Mutating a minibinder against a Dactylosporangium chorismate mutase domain-containing protein

Target sequence: MAAITMEQQPAADEHIAGLRNRIDEIDAALVALWKERAAISREVGATRVAAGGTRLVLSREREILERFSAELGADGTQLALLILRAGRGPL

Starting binder sequence: SEEERRAEEADRRYVRDLNELVAAMLEKNKGSKVAVRMLKRYRRERLEEQDRLARERRERFARARAQ

Backbone model:
């Protein structure tokens, strides 16, 4: 019993470490994608303003809000609202 | 002017569409106080921005008429 428990405990610890490594990779990717998306969104807005249009298009924001809400529920709504704020350039 | 009329119609359409979007999202998220608060802030910020842009546009037209 004790020997089996000790061997199962090291294997569980090793498995947890592997999962945490994967989570760290995902977190780094999320941060990188957030920054990239925000930069692209600001460039799109600036391009539209330079072309005589408006910085933001409500139909696009609706799509994003609806998609994130459908996929992730209320957490998705919150995430989408933060993403949209990050992508907004200054007036 | 025709430009002014088009701009005013676009403003009214924007406000209507924004209120419709936020109302739909509020209904979908009514079980989350945080999401409701964030949606209300989102609506307020968009309306304030739209009001500022509309005022600036109207001032430009008024200056042009005074010339």
């Amino acid at each position: 019993m004790a020997a089996i428990t000790m061997e199962q405990q090291p294997a569980a610890d090793e498995h947890i470490a592997g999962l945490r490594n994967r989570i760290d990779e995902i977190d780094a990717a999320l941060v990188a994608l957030w920054k990239e998306r925000a930069a692209i969104s600001r460039e799109v807005g600036a391009t539209r303003v330079a072309a005589g249009g408006t910085r933001l298009v409500l139909s696009r924001e609706r799509e994003i809000l609806e998609r994130f809400s459908a996929e992730l529920g209320a957490d998705g709504t919150q995430l989408a609202l933060l993403i949209l704020r990050a992508g907004r350039g200054p007036l | 002017s025709e430009e002014e009329r088009r701009a005013e119609e676009a403003d009214r359409r924007y406000v209507r569409d924004l209120n419709e979007l936020v109302a739909a999202m509020l209904e979908k998220n009514k079980g989350s106080k945080v999401a409701v608060r964030m949606l209300k802030r989102y609506r307020r910020e968009r309306l304030e921005e739209q009001d500022r842009l509309a005022r600036e546009r109207r001032e430009r037209f008024a200056r042009a008429r005074a010339q």

All structures and binding effects here were computed, and would need experiments to confirm them.

1. The affinity of the D17P, L18K, L21Y, M25F mutant was predicted to sink far below that of the starting design, the initial reference. No reliable binding pose emerged. In the binder's first helix, L18, L21 and M25 had covered target L58, R62 and L65. Charge and bulky rings may have spoiled this largely hydrophobic fit, and proline tends to break helices.

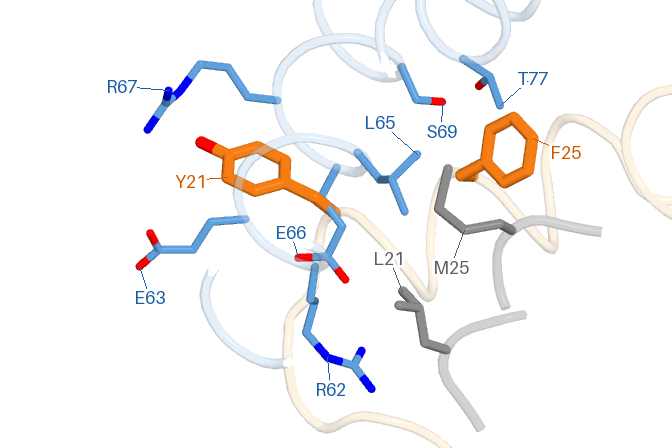
L21Y and M25F overlaid on the earlier pose near target R62, L65 and T77, with old side chains gray, new ones orange and target residues blue. Only one of the repeated predictions is pictured each time, with dashes for its possible hydrogen bonds; the description keeps to bonds found in a majority of the models.

2. D17F, A35T, L39R and R41D produced far looser predicted binding than the reference, with no dependable pose. R41D removed a positive charge beside target R85, which should help in principle. However, L39R put a charge where the binder's second helix had rested against target T77 and L81, a plausible liability.

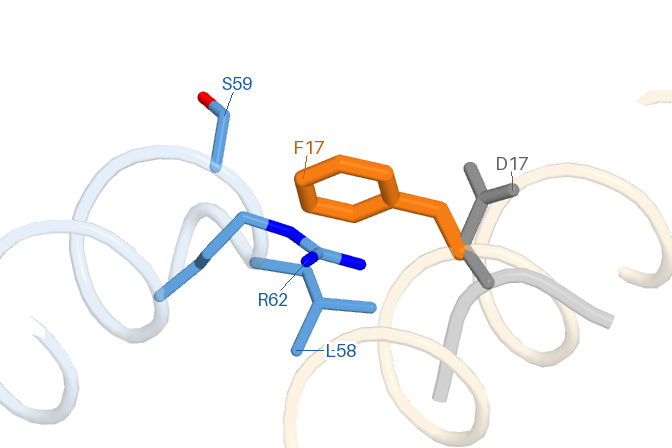
D17F overlaid on the earlier pose near target L58, S59 and R62.

3. The binder carrying V34T, E49M, L53V and A54S showed a gain in predicted affinity and became the reference. In the second helix, position 49 traded a salt bridge with target R88 for nonpolar contact with target loop residues L56 and L91, which suit a flexible methionine. Binder T34 kept valine's contact with target Q78, and binder M25 reached target T77. Positions 53 and 54 made no lasting contact. The new loop contacts may have helped, but no mutation was tested alone.

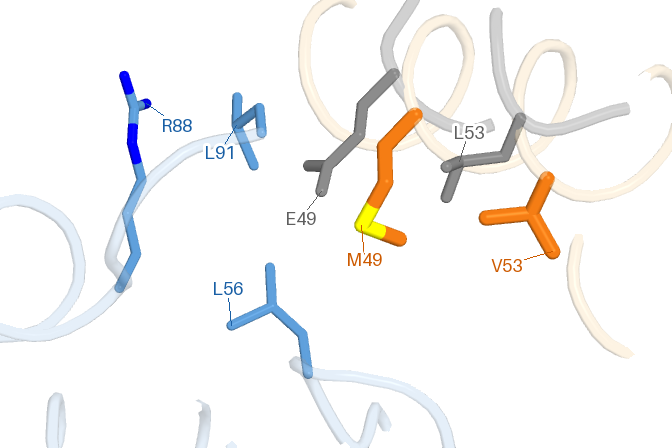
E49M and L53V with target L56, R88 and L91.

4. With D17N, N29D, S32N and M38H in place, the target was predicted to be engaged far worse than by the reference. The model found no convincing pose. Binder N29 and S32 had hydrogen-bonded to target T77 and Q78, respectively, while binder M38 lay against target Q78, L81 and L82. A polar histidine probably suited those leucines poorly.

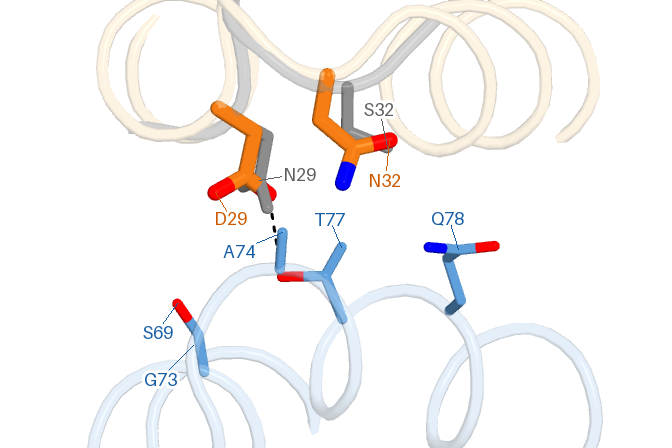
N29D and S32N near target A74, T77 and Q78.

5. The L21G, M38F, L39S, R52H mutant was predicted to bind far more loosely, and its placement was uncertain. Glycine and serine removed side-chain bulk that had met target R62, T77 and L81, plausibly hollowing out the interface on both helices. Binder R52, which had hydrogen-bonded to the backbone of target L91, was also replaced.

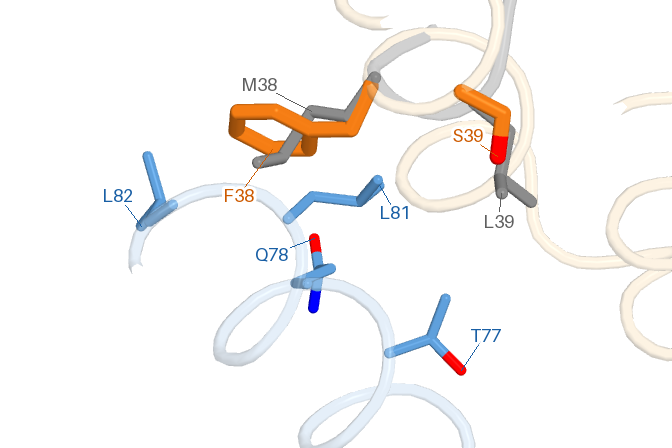
M38F and L39S near target T77, Q78, L81 and L82.

6. For D17Y, R41W, Y42E and R46P, computed affinity fell far below the reference, leaving no trustworthy pose. Binder Y42 had hydrogen-bonded to target E61 and covered target L65 and L81, and binder R46 had formed a salt bridge with the same glutamate. The mutations removed both partners of target E61, placed a like charge near it and put proline inside a helix.

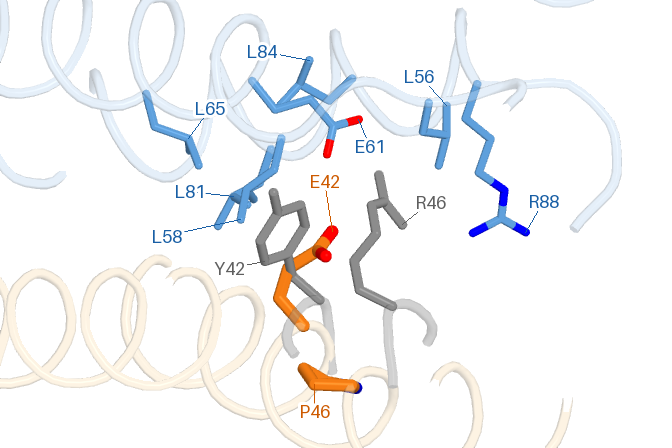
Y42E and R46P overlaid on the earlier pose near target L56, E61, L65 and L81.

7. Y14F, D17E, L21K and A35K gave much looser modelled binding, without a settled pose. Y14F kept a ring where the binder had touched target L58. L21K looked more disruptive, since it swapped a leucine lying along target R62 for a positive charge that could repel it.

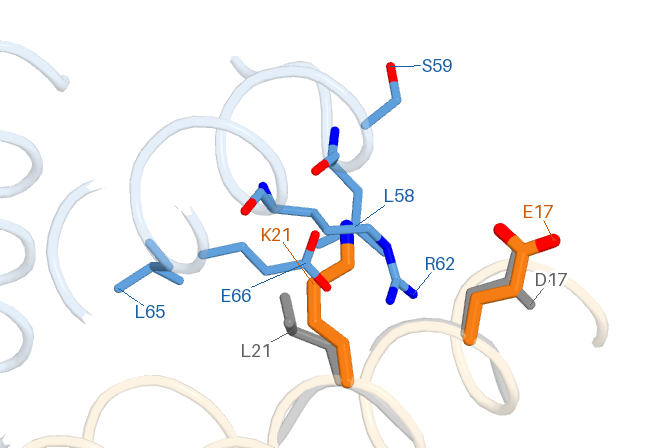
L21K and D17E overlaid on the earlier pose near target L58, R62 and L65.

8. Compared with the reference, the binder carrying L21Q, R41Y, Y42F and E45L showed a large loss of predicted affinity and could not be placed reliably. Y42F removed the hydroxyl available to target E61, E45L removed the acid paired with target R85 and R88, and L21Q made a hydrophobic contact residue polar. Their separate costs remained unknown.

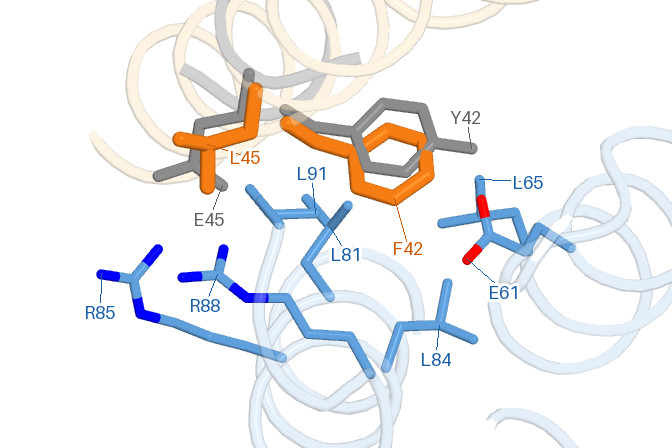
Y42F and E45L overlaid on the earlier pose near target E61, L81, R85 and R88.

9. With Y14L, D17Y, L18Y and A35T, predicted engagement was far worse, and no clear pose was found. Binder Y14 and L18 had both leaned on target L58, so exchanging their shapes may have upset that fit. Threonine also added a branched side chain where binder A35 had just grazed target A74 and Q78.

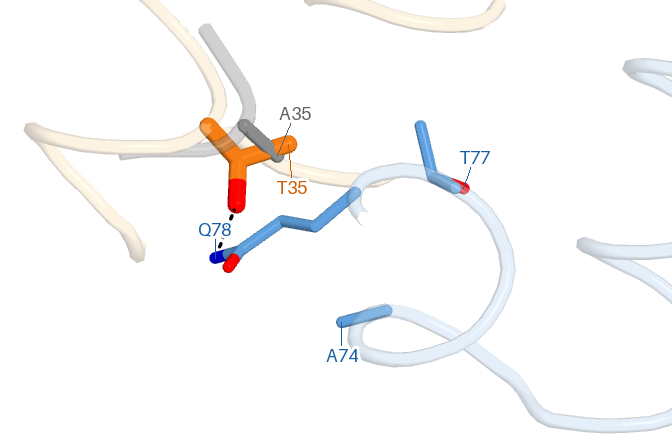
A35T beside target A74, T77 and Q78.

10. The L18G, A35L, R41S, Y42F mutant was expected to bind far more loosely, in a shifted pose. Binder L35 gained contact with target A74, T77 and Q78, but binder M25 and N29 lost target T77, as though displaced. Binder G18 hardly reached target L58. Binder F42 met target L81 and L84 but lost target L65 and the hydrogen bond to target E61. The new contacts apparently did not repay these losses.

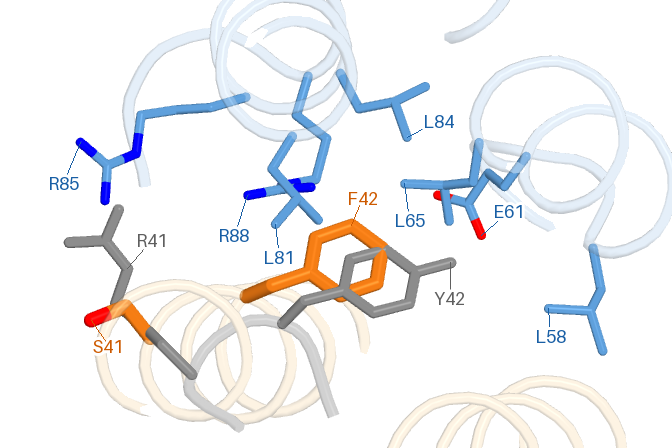
Y42F and R41S near target E61, L65, L81 and R85.

11. The predicted affinity of the Y14E, T34E, Y42W, E59R mutant dropped below the reference. Binder W42 still covered target E61, L65 and L81 but lacked tyrosine's hydrogen bond, suggesting that a ring did only part of the job. Binder E14 retained target L58, whereas binder E34 drew away from target Q78 and binder S32 lost its hydrogen bond there. Position 59 stayed out of contact.

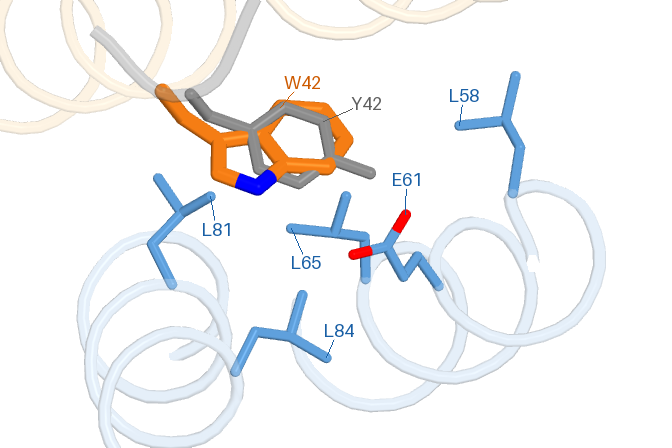
Y42W near target E61, L65 and L81.

12. E45S, M49E, Q50R and R57K produced tighter predicted binding, and this mutant became the reference. Position 49 returned to glutamate, now forming a salt bridge with target R55 rather than R88 while still touching target L56. Binder R50 and Y14 also reached that leucine, and binder K57 made no steady contact. Serine gave up position 45's salt bridges with target R85 and R88, and binder R46 lost its bridge to target E61. A closer grip on the target's R55–L56 loop may have outweighed those losses.

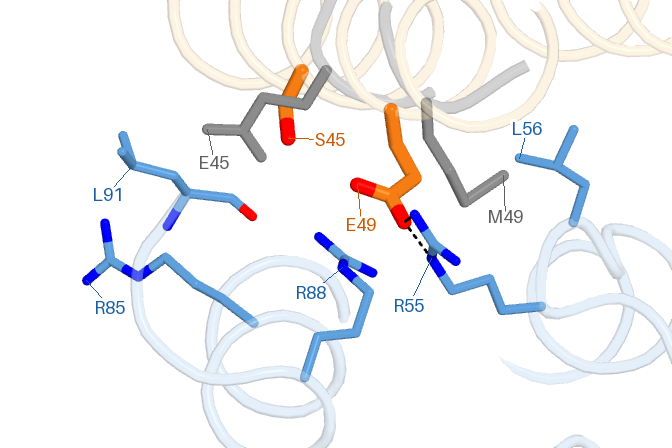
M49E and E45S near target R55, L56, R85 and R88.

13. The binder carrying T34V, Y42W, R50H and V53L showed a large loss of computed affinity. Tryptophan touched more target residues but again made no hydrogen bond to target E61. Binder H50 only brushed target L56, and binder L53 and E49 both lost target R55. Binder V34 kept target Q78, and binder R46 regained its bridge to target E61, apparently too little to offset the weaker hold on the loop.

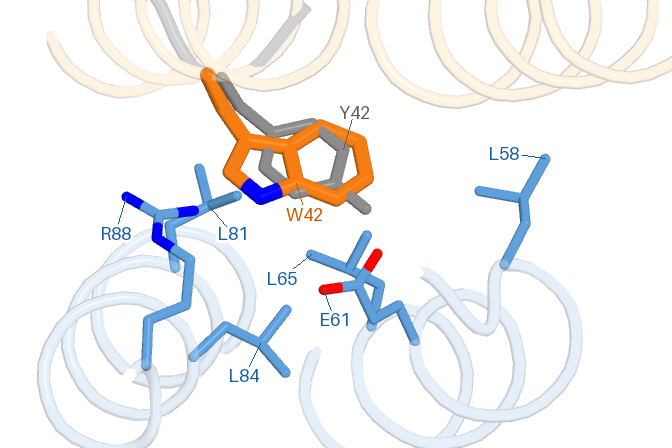
Y42W near target E61, L65, L81 and L84.

14. With Y14W, L21F, S32T and S45T, the target was engaged far worse in the prediction. Both enlarged side chains on the first helix lost target L58. Binder F21 reached target L65 and E66 instead, while binder M25 lost target L65, hinting at crowding. Binder T32 touched target A74, and binder T45 contributed little contact.

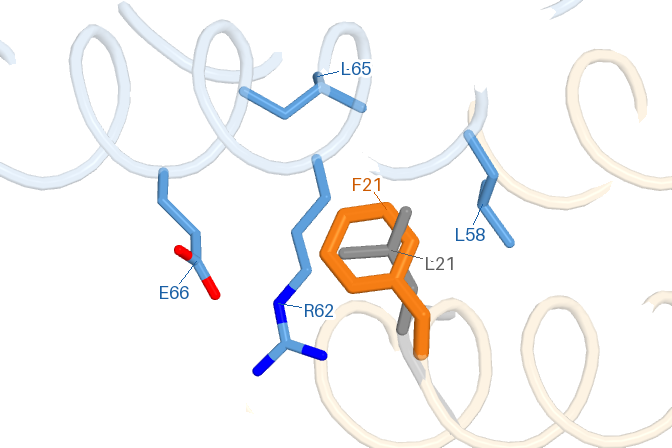
L21F near target L58, R62, L65 and E66.

15. The L18Y, N29A, S32A, A35E mutant was predicted to bind much more loosely, with no credible pose. N29A removed the amide that had hydrogen-bonded to target T77. Larger side chains at binder positions 18 and 35 may also have fitted poorly beside target L58 and A74, respectively.

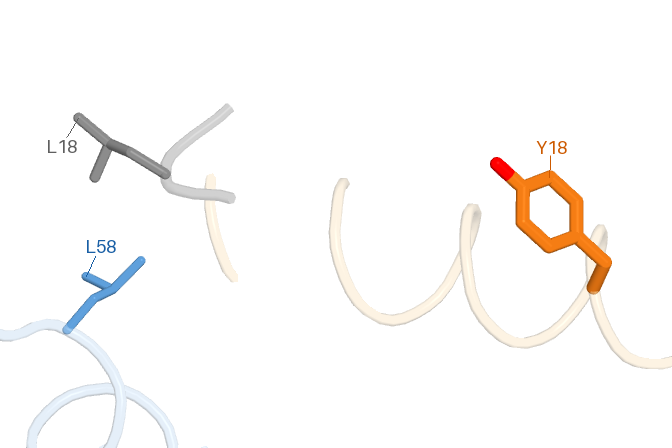
L18Y overlaid on the earlier pose beside target L58.

16. For Y14N, Y42N, R50Y and E56R, modelled affinity sank far below the reference, and the pose was unresolved. Small polar asparagines replaced two rings that had covered target L56, L58, L65 and L81. Binder E56 had formed a salt bridge with target R55, so reversing its charge probably turned attraction into repulsion.

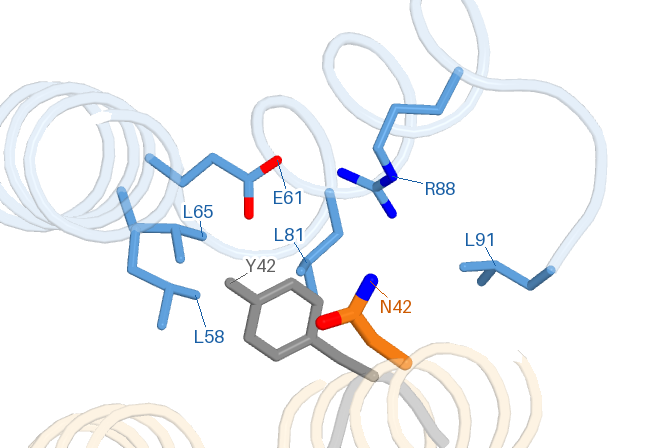
Y42N near target E61, L65 and L81.

17. D17S, L21M, L39M and E49D gave looser predicted binding. Binder M39 preserved leucine's contacts, but binder M21 exchanged target L58 for L65, and position 17 lost a backbone hydrogen bond with target R62. Binder D49 touched target L91 instead of R55 and L56, perhaps because aspartate was too short. Binder R50, V53 and E56 also lost contacts with that loop.

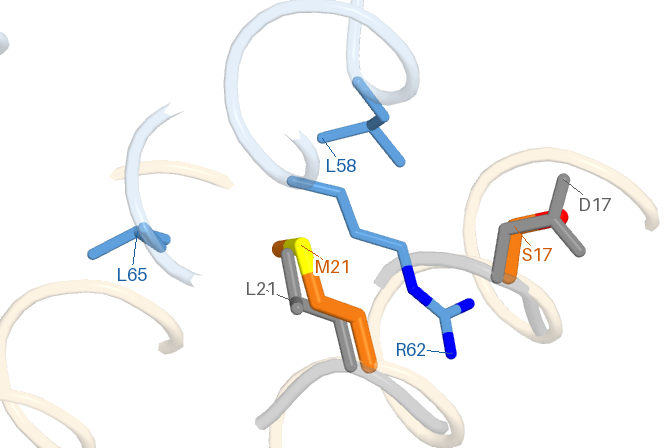
L21M and D17S near target L58, R62 and L65.

18. The binder carrying M25V, T34N, R46Q and E49Y showed a steep loss of predicted affinity and had no secure pose. Valine probably could not span target L65 and T77 as methionine had, and tyrosine could not supply the salt bridge to target R55. Removing binder R46's like charge near target R88 did not rescue the combination.

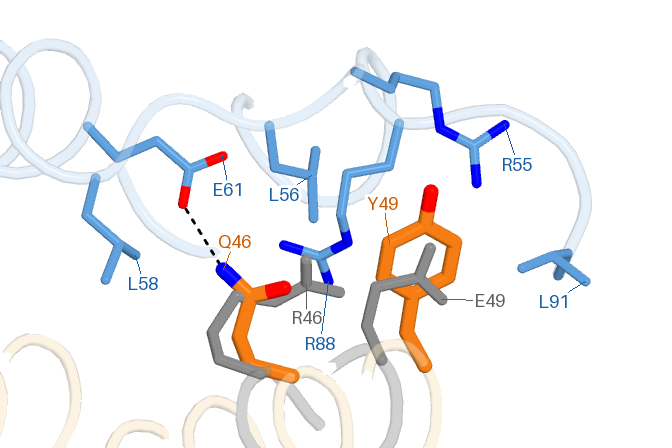
E49Y and R46Q near target R55, L56, E61 and R88.

Mutant 12 was the best design, with a confidently modelled interface and far better predicted binding than the start. It carried V34T, E45S, Q50R, L53V, A54S and R57K.

Final binder sequence: SEEERRAEEADRRYVRDLNELVAAMLEKNKGSKTAVRMLKRYRRSRLEERDRVSREKRERFARARAQ

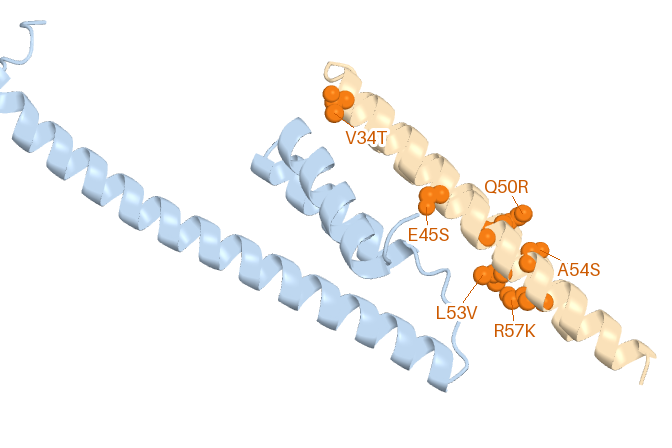
The whole final complex, with the target pale blue, the binder pale orange and side chains that differ from the start as orange spheres.

Because mutations always came in groups, the preferences at single positions remain inferences. The predictions favor a hydrophobic core of well-matched shapes: binder Y14, L18 and L21 around target L58, M25 across target L65 and T77, and M38 and L39 against target L81. They favor tyrosine at binder position 42, which both covers target leucines and hydrogen-bonds to target E61. Binder N29 supplies a hydrogen bond to target T77, and D17 a backbone-mediated one to target R62.

At the target's R55–L56 loop, the predictions favor glutamates at binder positions 49 and 56 to pair with the arginine, with binder R50 and V53 covering the leucine. Salt bridges to target R85 and R88 appeared dispensable. The changes to avoid, by these predictions, are prolines in the helices, charged or very small residues in the core, rings at binder positions 18 and 21, anything larger than alanine at 35, and positive charge facing target R55.